# Shaping a nanobody against a DUF1643 protein

The target is a DUF1643 domain-containing protein from an unclassified Anderseniella, possibly just one domain of it. The site spans a helical stretch, neighbouring strands and loops. The binder is a nanobody with three variable loops, CDR1 to CDR3.

Target sequence: MKSLPHNMTGRLAVFSASGKNRYWLRRNLTGDTGKHVLWIMMNPSRANDTSNDATTTMTTNISRRHGYDVHGVVNLCAVIEADSTKLTATDGACDLLNDQAINRALSWIRRQSGDVVIAWGASKHLKQREAQVLKQLRRHNLLCLGHNSDGSPRFPRAIRRDVNLTAFIR

Starting nanobody: QVQLQESGGGLVQAGGSLRLSCVASGRIASNAPMVWFRQAPGKERKFVAAIAGSKTQLAESVKGRFTISRDNAKNTVHLQMNSLKPEDTAVYYCHSMQFDSPGNYWGKGTQVTVSS

Co-folded model of the target and the binder:
């Protein structure tokens, strides 16, 4: 992992040594360091600290529209996979490094007095993992893009430009 | 800056044991994950074991044979390797994964050779 450019403070991309997992992605969206948001998603795709994929383009756009300057991403599962329907129960198994990344990101967002958005979508293969992560988030006020019928937070696919962040109801 | 130095490698007969150590120098977050990887000739580095706080994780291929532990007072992580097999032959690397700032820290590695 190479160091971030100086004028892009807050940038970070943490991958496993094999490159098959991404634990934490952080981007500076505006060049300012005022308002911070942490997104918790299902799993990563190929985005890094300098390039977007479809999902991070969506979270970036939503974040900018709500006035956030710095955007972080962690995931229920650290496995890099563009098609989340290919994830299995073993992909949702405990990953010590991913748990540490989530804990570190939560400490980071708390120090910045930032907001936490959950948007991992529905998946029956990761329900146990979802419950574990929600326990880690007990002390946080959570935002979301709405709820799925099973109570999970909506994933930011094909969303209207004017969709707003709302409180996540437990 | 953090520097990592592995020690304890060597030549051992199959069925034997070795204890690897990784000493960290400089500033390192007290709960930063410490990870052992190994690399056989011509192969990718593979995960062996991790420790973060009081929790540990082992690769399936070494469960029951290897143990990872941490001595915070000495800023040292140990890998106890028992019932060694020729397929355990590799260079073993210590790695400190940083989540709060840029930088990954790797040791220079220590050779483990298990003879049949």
């Amino acid at each position: 992992m190479k160091s971030l450019p100086h004028n892009m403070t807050g940038r970070l991309a943490v991958f496993s040594a094999s490159g098959k997992n991404r634990y934490w992605l952080r981007r500076n969206l505006t060049g300012d360091t005022g308002k911070h948001v942490l997104w918790i998603m299902m799993n990563p795709s190929r985005a890094n600290d300098t390039s977007n994929d479809a999902t991070t383009t969506m979270t970036t756009n939503i974040s900018r529209r709500h006035g956030y300057d710095v955007h972080g991403v962690v995931n229920l599962c650290a496995v890099i996979e563009a098609d989340s329907t290919k994830l299995t129960a073993t992909d949702g198994a405990c990953d010590l490094l991913n748990d540490q990344a989530i804990n570190r990101a939560l400490s980071w967002i708390r120090r910045q007095s930032g907001d936490v958005v959950i948007a991992w979508g529905a998946s029956k293969h990761l329900k146990q993992r979802e419950a574990q992560v929600l326990k880690q988030l007990r002390r946080h006020n959570l935002l979301c893009l709405g709820h799925n019928s099973d109570g999970s937070p909506r994933f930011p696919r094909a969303i209207r430009r004017d969709v707003n962040l709302t409180a996540f109801i437990r | 800056q953090v520097q990592l130095q592995e020690s304890g490698g060597g030549l051992v007969q199959a069925g034997g044991s070795l204890r690897l150590s990784c000493v960290a120098s400089g500033r390192i977050a007290s709960n930063a994950p410490m990870v052992w990887f190994r690399q056989a000739p011509g192969k990718e580095r593979k995960f062996v074991a991790a420790i973060a706080g009081s929790k540990t994780q082992l690769a399936e291929s070494v469960k029951g044979r290897f143990t990872i532990s941490r001595d915070n007072a000495k800023n040292t992580v140990h890998l106890q390797m028992n019932s060694l097999k020729p397929e355990d032959t590799a260079v073993y690397y210590c790695h400190s994964m940083q989540f709060d700032s840029p930088g990954n820290y790797w040791g220079k590695g220590t050779q483990v050779t298990v003879s049949s």

Numbering runs sequentially along each chain, without an antibody scheme. All structures and changes in binding here are predictions, not measurements. Each variant is built on and compared with the reference, the best design so far. Mutations are always in the binder.

## Variant 1

Q: What do P33->F in CDR1 and Q57->V in CDR2 do?

A: The variant ranks far worse and is dropped. Binder P33 rested on target L97 and Q100, while binder Q57 lay against target L96 and hydrogen-bonded to its backbone. No reliable pose emerges for the variant. Phenylalanine may crowd the helix, and valine's side chain cannot hydrogen-bond.

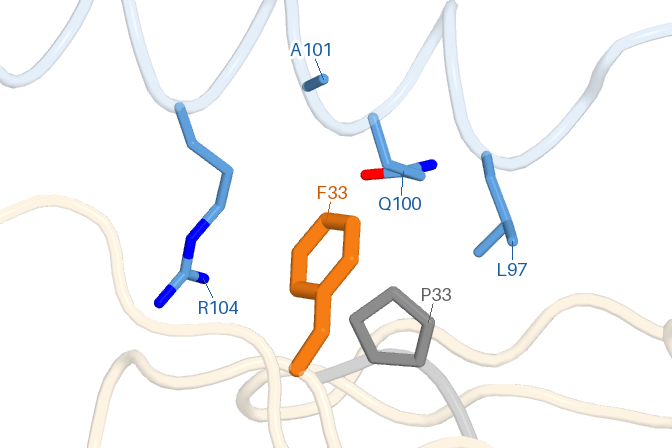
P33->F near target L97, Q100, A101 and R104, with the old side chain gray, the new one orange and target residues blue. Here and below, any dashes link polar atoms that lie close in one sampled model; the text counts only contacts that most of the models share.

## Variant 2

Q: How does A52->V in CDR2 fare alongside N104->H in CDR3?

A: This is a far better predicted binder and becomes the reference. Valine keeps alanine's contacts with target L96 and Q100, offering more nonpolar surface. Binder N104 only grazed target M1, whereas histidine hydrogen-bonds to the backbone of target F15 and lies against S16 and A17. Binder N31 also gains a backbone hydrogen bond to target Q100, and binder H95 meets target A17. Either mutation, or both, could be responsible.

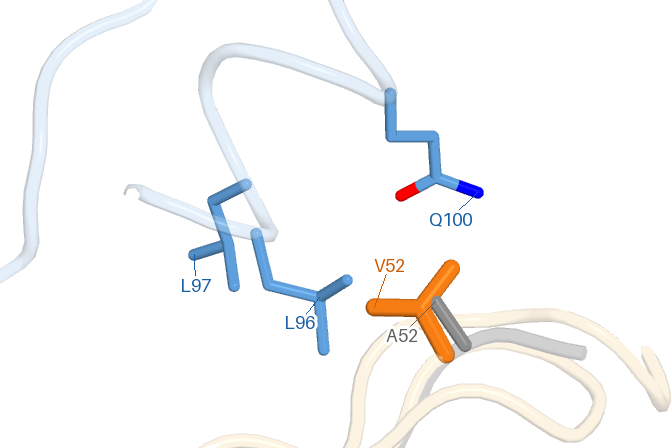
A52->V beside target L96, L97 and Q100.

## Variant 3

Q: What follows from Q57->F in CDR2 and F99->K in CDR3?

A: The variant is expected to be a much weaker binder, and no trustworthy pose is found. Binder Q57 had hydrogen-bonded to the backbone of target C94 and L96, which a phenyl ring cannot do. Binder F99 sat among target V14, Y23, Q100, A101 and R104. Lysine plausibly suits that spot poorly, bringing positive charge near arginine.

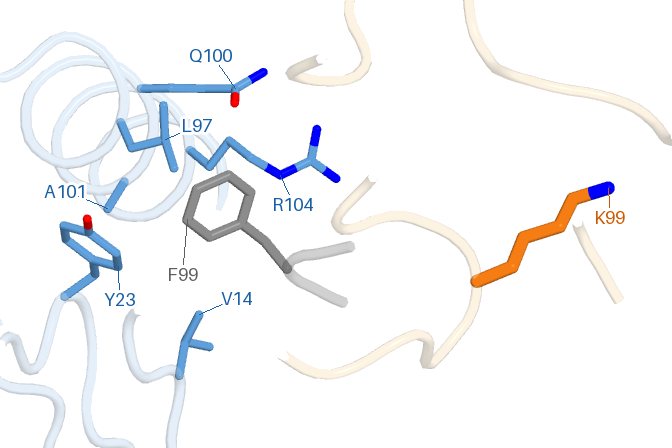
F99->K overlaid on the reference pose, near target V14, Y23, Q100 and R104.

## Variant 4

Q: What happens with P33->A in CDR1 and S101->Y in CDR3?

A: The pair is predicted to bind more tightly and joins A52->V and N104->H in the reference. Alanine keeps proline's contact with target L97 but leaves Q100. Binder S101 had no steady partner, and tyrosine only brushes target L12. Binder N31 now meets target R104, and binder F99 trades target V14 for L97. The benefit may come from this resettling, though neither mutation is isolated.

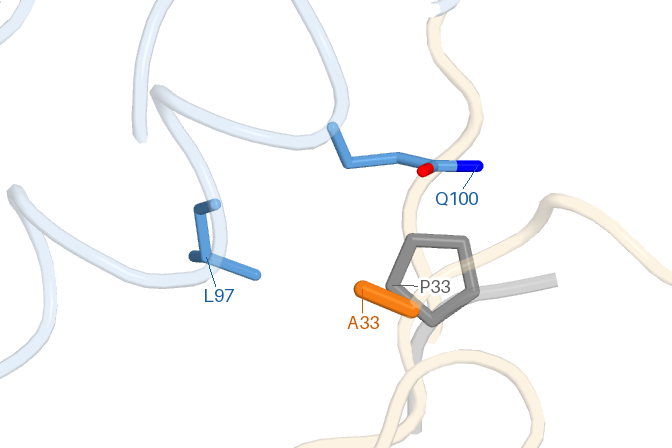
P33->A beside target L97 and Q100.

## Variant 5

Q: How do K55->R in CDR2 and P102->G in CDR3 affect the design?

A: It ranks about the same, so the reference stays. Arginine lies on target L96 as lysine did and adds a salt bridge to target D99. Glycine, like proline, only skims the strand around target L12. Binder H104 loses its packing against target S16 and A17, which may offset the new bridge.

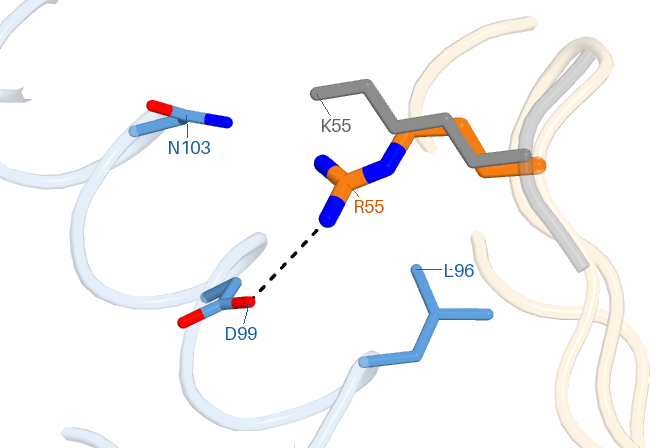
K55->R near target L96, D99 and N103.

## Variant 6

Q: What comes of G53->E and L58->Y, both in CDR2?

A: Predicted binding is essentially unchanged, and neither is kept. Binder G53 had no steady contact, while glutamate hydrogen-bonds to target Q100. Position 58 makes no lasting contact with either side chain. An exposed hydrogen bond may earn little because it replaces bonds to water.

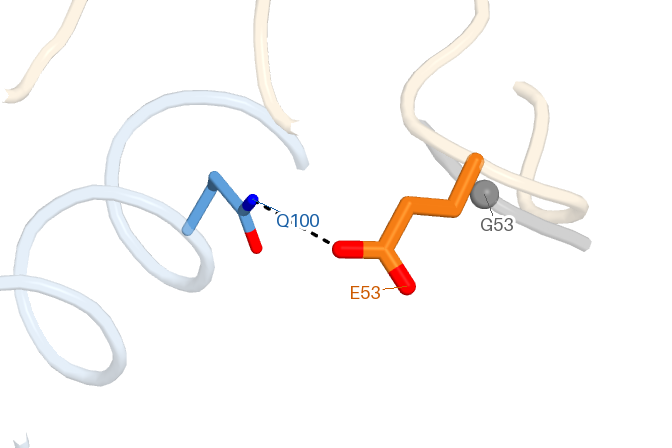
G53->E beside target Q100.

## Variant 7

Q: What is the effect of F99->G and H104->N in CDR3?

A: The variant ranks much worse, with no dependable pose. Glycine removes the ring that sat against target L97, Q100, A101 and R104. Restoring the starting asparagine removes the histidine that bonded to target F15. Both ends of the loop's grip probably suffer.

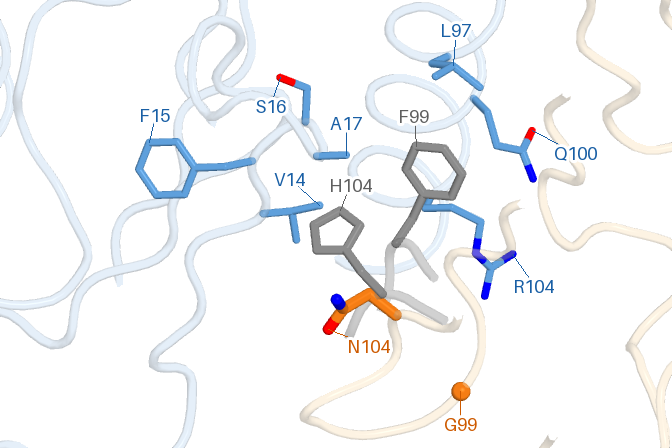
F99->G and H104->N overlaid on the reference pose, near target F15, A17, L97 and R104.

## Variant 8

Q: How does the design respond to T56->P in CDR2 and M97->Y in CDR3?

A: It is a far poorer predicted binder and cannot be placed with confidence. Binder T56 only grazed target L96, but proline could distort its loop. Binder M97 leaned on target Y23, where a rigid ring may fit less easily than flexible methionine.

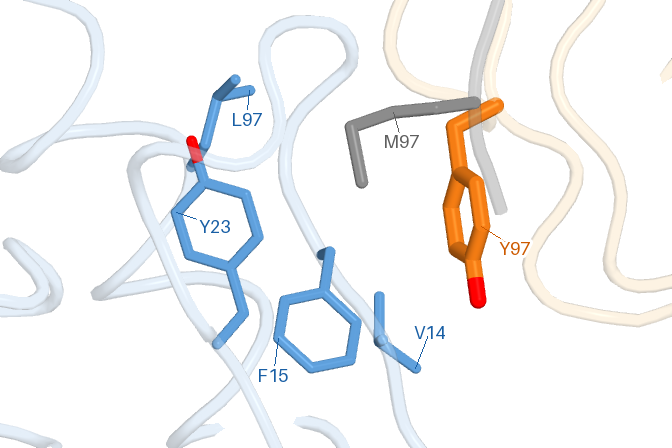
M97->Y overlaid on the reference pose, near target V14, F15, Y23 and L97.

## Variant 9

Q: What do H95->I and Y101->F in CDR3 bring?

A: The variant is expected to be a weaker binder and is set aside. Isoleucine brushes target A17, as histidine did. Phenylalanine skims target L12, like tyrosine, and also N7. Binder H104 loses its packing on target S16 and A17, while binder F37 gains A17 and binder A50 and M97 gain target L97. Both mutations remove polar groups, but these mixed contacts do not explain the decline.

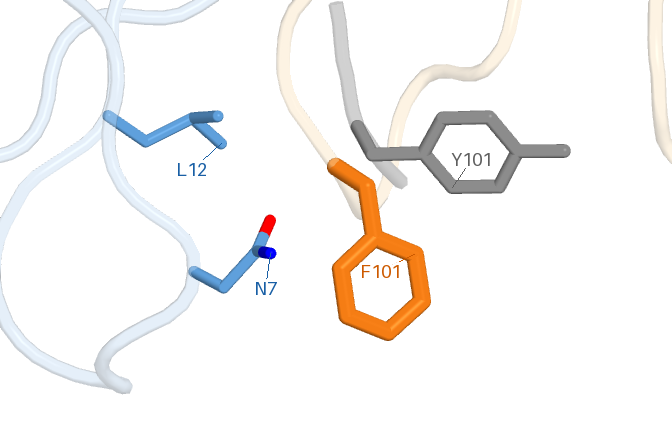
Y101->F near target N7 and L12.

## Variant 10

Q: Where do M97->H and D100->W in CDR3 lead?

A: They are predicted to destabilize the complex greatly, and its pose is uncertain. Histidine replaces the methionine on target Y23 with a polar ring. Tryptophan removes the charge behind binder D100's salt bridge to target R104. Either change could account for the result.

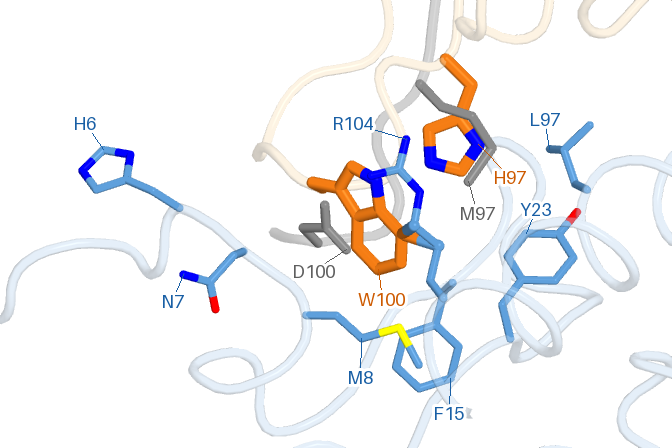
D100->W and M97->H with target F15, Y23, L97 and R104.

## Variant 11

Q: What about D100->F with P102->A, both in CDR3?

A: This variant ranks far worse. Phenylalanine nestles against target W24, R104 and W108 but cannot form aspartate's salt bridge. Alanine grazes target L12 and A13, as proline did. Binder N31 loses target R104 and binder H104 loses target A17, although binder F37 and M97 add contacts. Aromatic packing seems a poor substitute for the charge pair, though alanine may contribute.

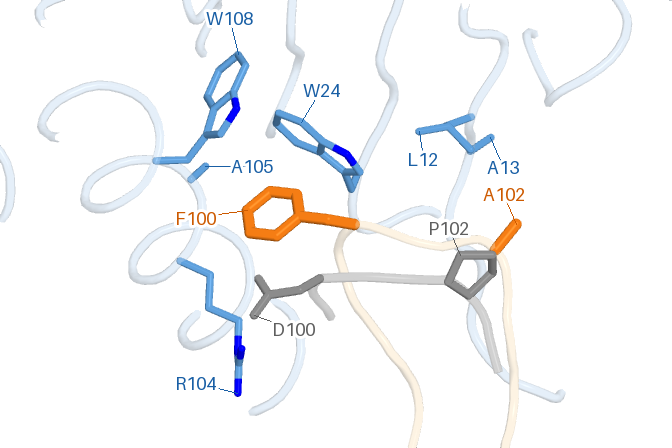
D100->F and P102->A near target L12, W24, R104 and W108.

## Variant 12

Q: How do N31->Q and A33->F in CDR1 fare?

A: The design is predicted to bind much more weakly. Binder N31 had a backbone hydrogen bond to target Q100 and rested on R104, while glutamine merely brushes R104. Phenylalanine still contacts target L97, as alanine did. The larger side chains may displace the loop, which would fit the earlier result with F33.

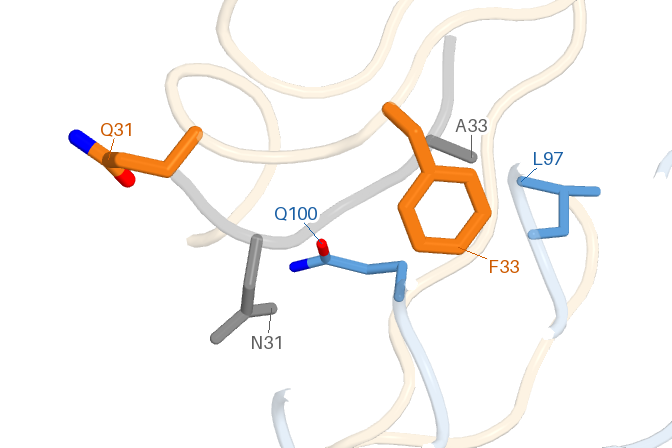
N31->Q and A33->F near target L97 and Q100, with the old binder overlaid on the new pose.

## Variant 13

Q: What results from N31->E in CDR1 and F99->D in CDR3?

A: The variant is a much poorer predicted binder, lacking a credible pose. Both original residues touched target Q100 and R104. Acids might complement that arginine, but aspartate cannot reproduce binder F99's nonpolar contact with target L97 and A101. Every F99 replacement so far has fared badly, though always alongside another mutation.

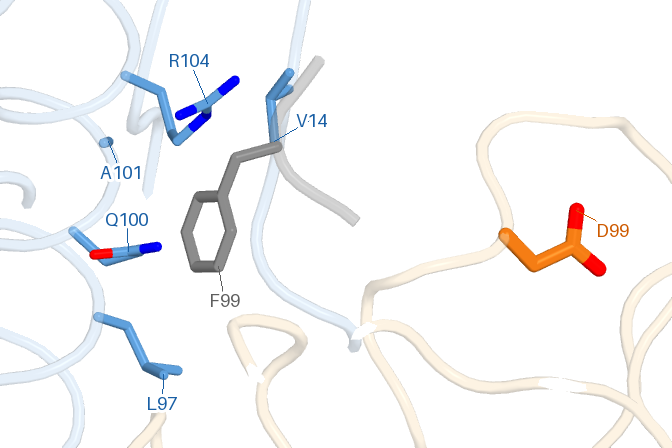
F99->D overlaid on the reference pose, near target L97, Q100, A101 and R104.

## Variant 14

Q: What changes with V52->Q in CDR2 and P102->V in CDR3?

A: The design ranks much worse. Binder V52 sat against target L96 and Q100, whereas the longer, polar glutamine only skims these, D99 and N103. Position 102 stays in light contact. Binder N31 loses its hold on target Q100 and R104, and the backbone bond to Q100 passes to binder A33. Binder F99 shifts from target L97 to V14. The fit along the helix appears disturbed.

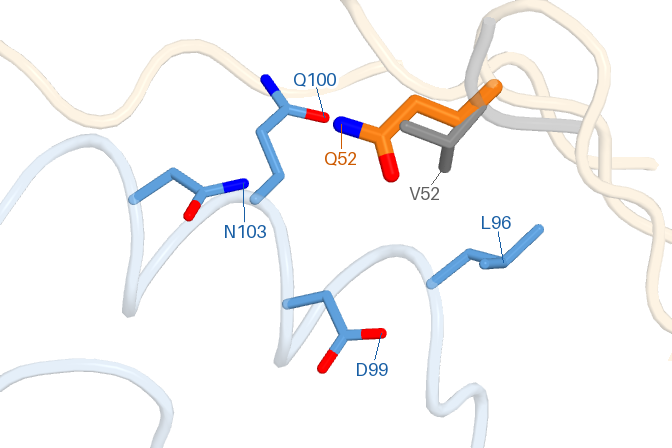
V52->Q near target L96, D99, Q100 and N103, with the old binder overlaid on the new pose.

## Variant 15

Q: How do K55->S and A59->D in CDR2 play out?

A: The variant is predicted to bind more weakly. Lysine lay along target L96, which short serine hardly reaches. Position 59 has no steady contact before or after, and binder F37 and M97 add contacts elsewhere. Since arginine was tolerated at 55, length may matter there, though an effect of D59 cannot be excluded.

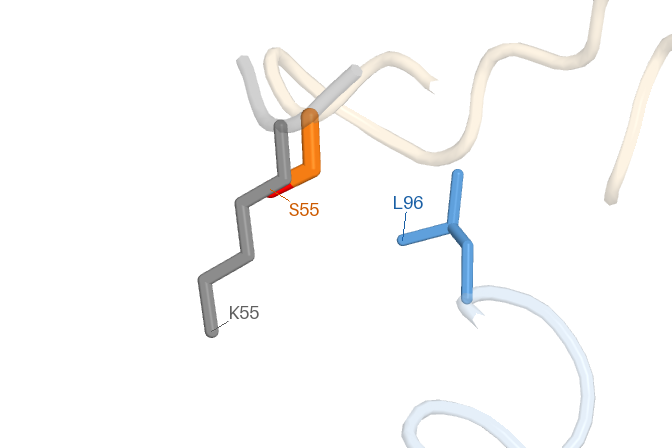
K55->S beside target L96.

## Variant 16

Q: What do I51->D in CDR2 and P102->L in CDR3 do together?

A: They are predicted to destabilize the complex severely, leaving no reliable pose. Binder I51 only grazed target L96, and binder P102 only grazed target L12 and A13, so lost contacts explain little. Position 51 usually faces a nanobody's core, where a charge could upset the fold.

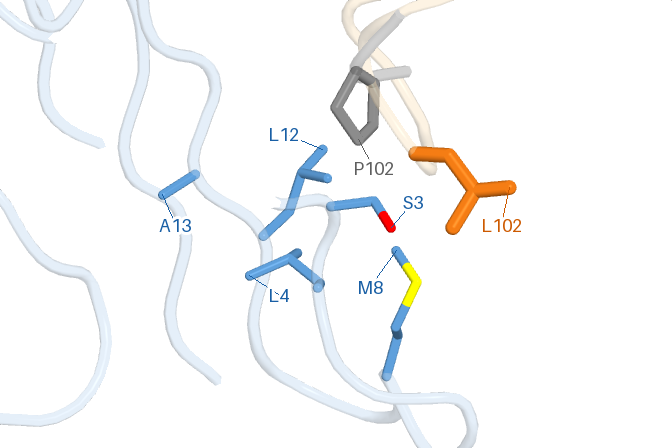
P102->L near target L4, M8, L12 and A13.

## Variant 17

Q: What is the outcome of M97->Y with H104->L in CDR3?

A: The variant is expected to be a far weaker binder, and its placement is uncertain. Tyrosine again replaces the methionine on target Y23 and may crowd it. Leucine's side chain cannot supply histidine's hydrogen bond to target F15. Their separate effects remain unknown.

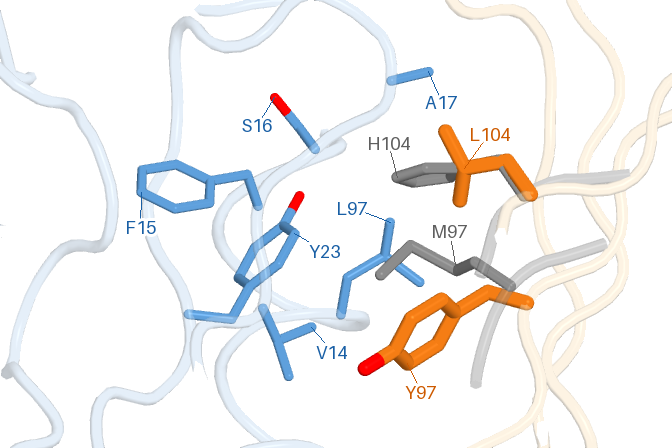
M97->Y and H104->L overlaid on the reference pose, near target F15, S16, A17 and Y23.

## What the target wants

The best design is variant 4, carrying P33->A, A52->V, S101->Y and N104->H. It ranks far better than the start, and its predicted interface is confident.

Final nanobody: QVQLQESGGGLVQAGGSLRLSCVASGRIASNAAMVWFRQAPGKERKFVAAIVGSKTQLAESVKGRFTISRDNAKNTVHLQMNSLKPEDTAVYYCHSMQFDYPGHYWGKGTQVTVSS

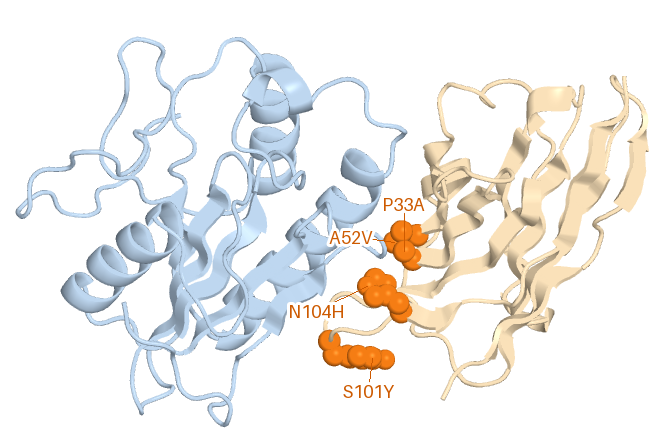
The final complex, with the target pale blue, the binder pale orange and side chains that differ from the start as orange spheres.

Because mutations came in pairs, preferences at single positions are inferences. Along the target's helix, the predictions favor a small residue at binder position 33 against L97, compact nonpolar valine at 52 against L96 and Q100, and asparagine at 31 beside Q100 and R104. Target L96 suits a long side chain at binder position 55 and a backbone hydrogen bond from binder Q57.

In CDR3, they favor phenylalanine at 99 against the helix, an acid at 100 paired with target R104, flexible methionine at 97 on target Y23, and histidine at 104 bonding to the backbone of target F15. Binder Y101 is retained, though its contact is light. In the framework, binder W106 rests on target A17 and binder E44 forms a salt bridge with target K20.

The predictions argue against bulk at binder position 33, rings at 97, charged residues or glycine at 99, and nonpolar replacements for the polar contacts at 57, 100 and 104. Added polar contacts from 53 and 55 come with no clear predicted gain.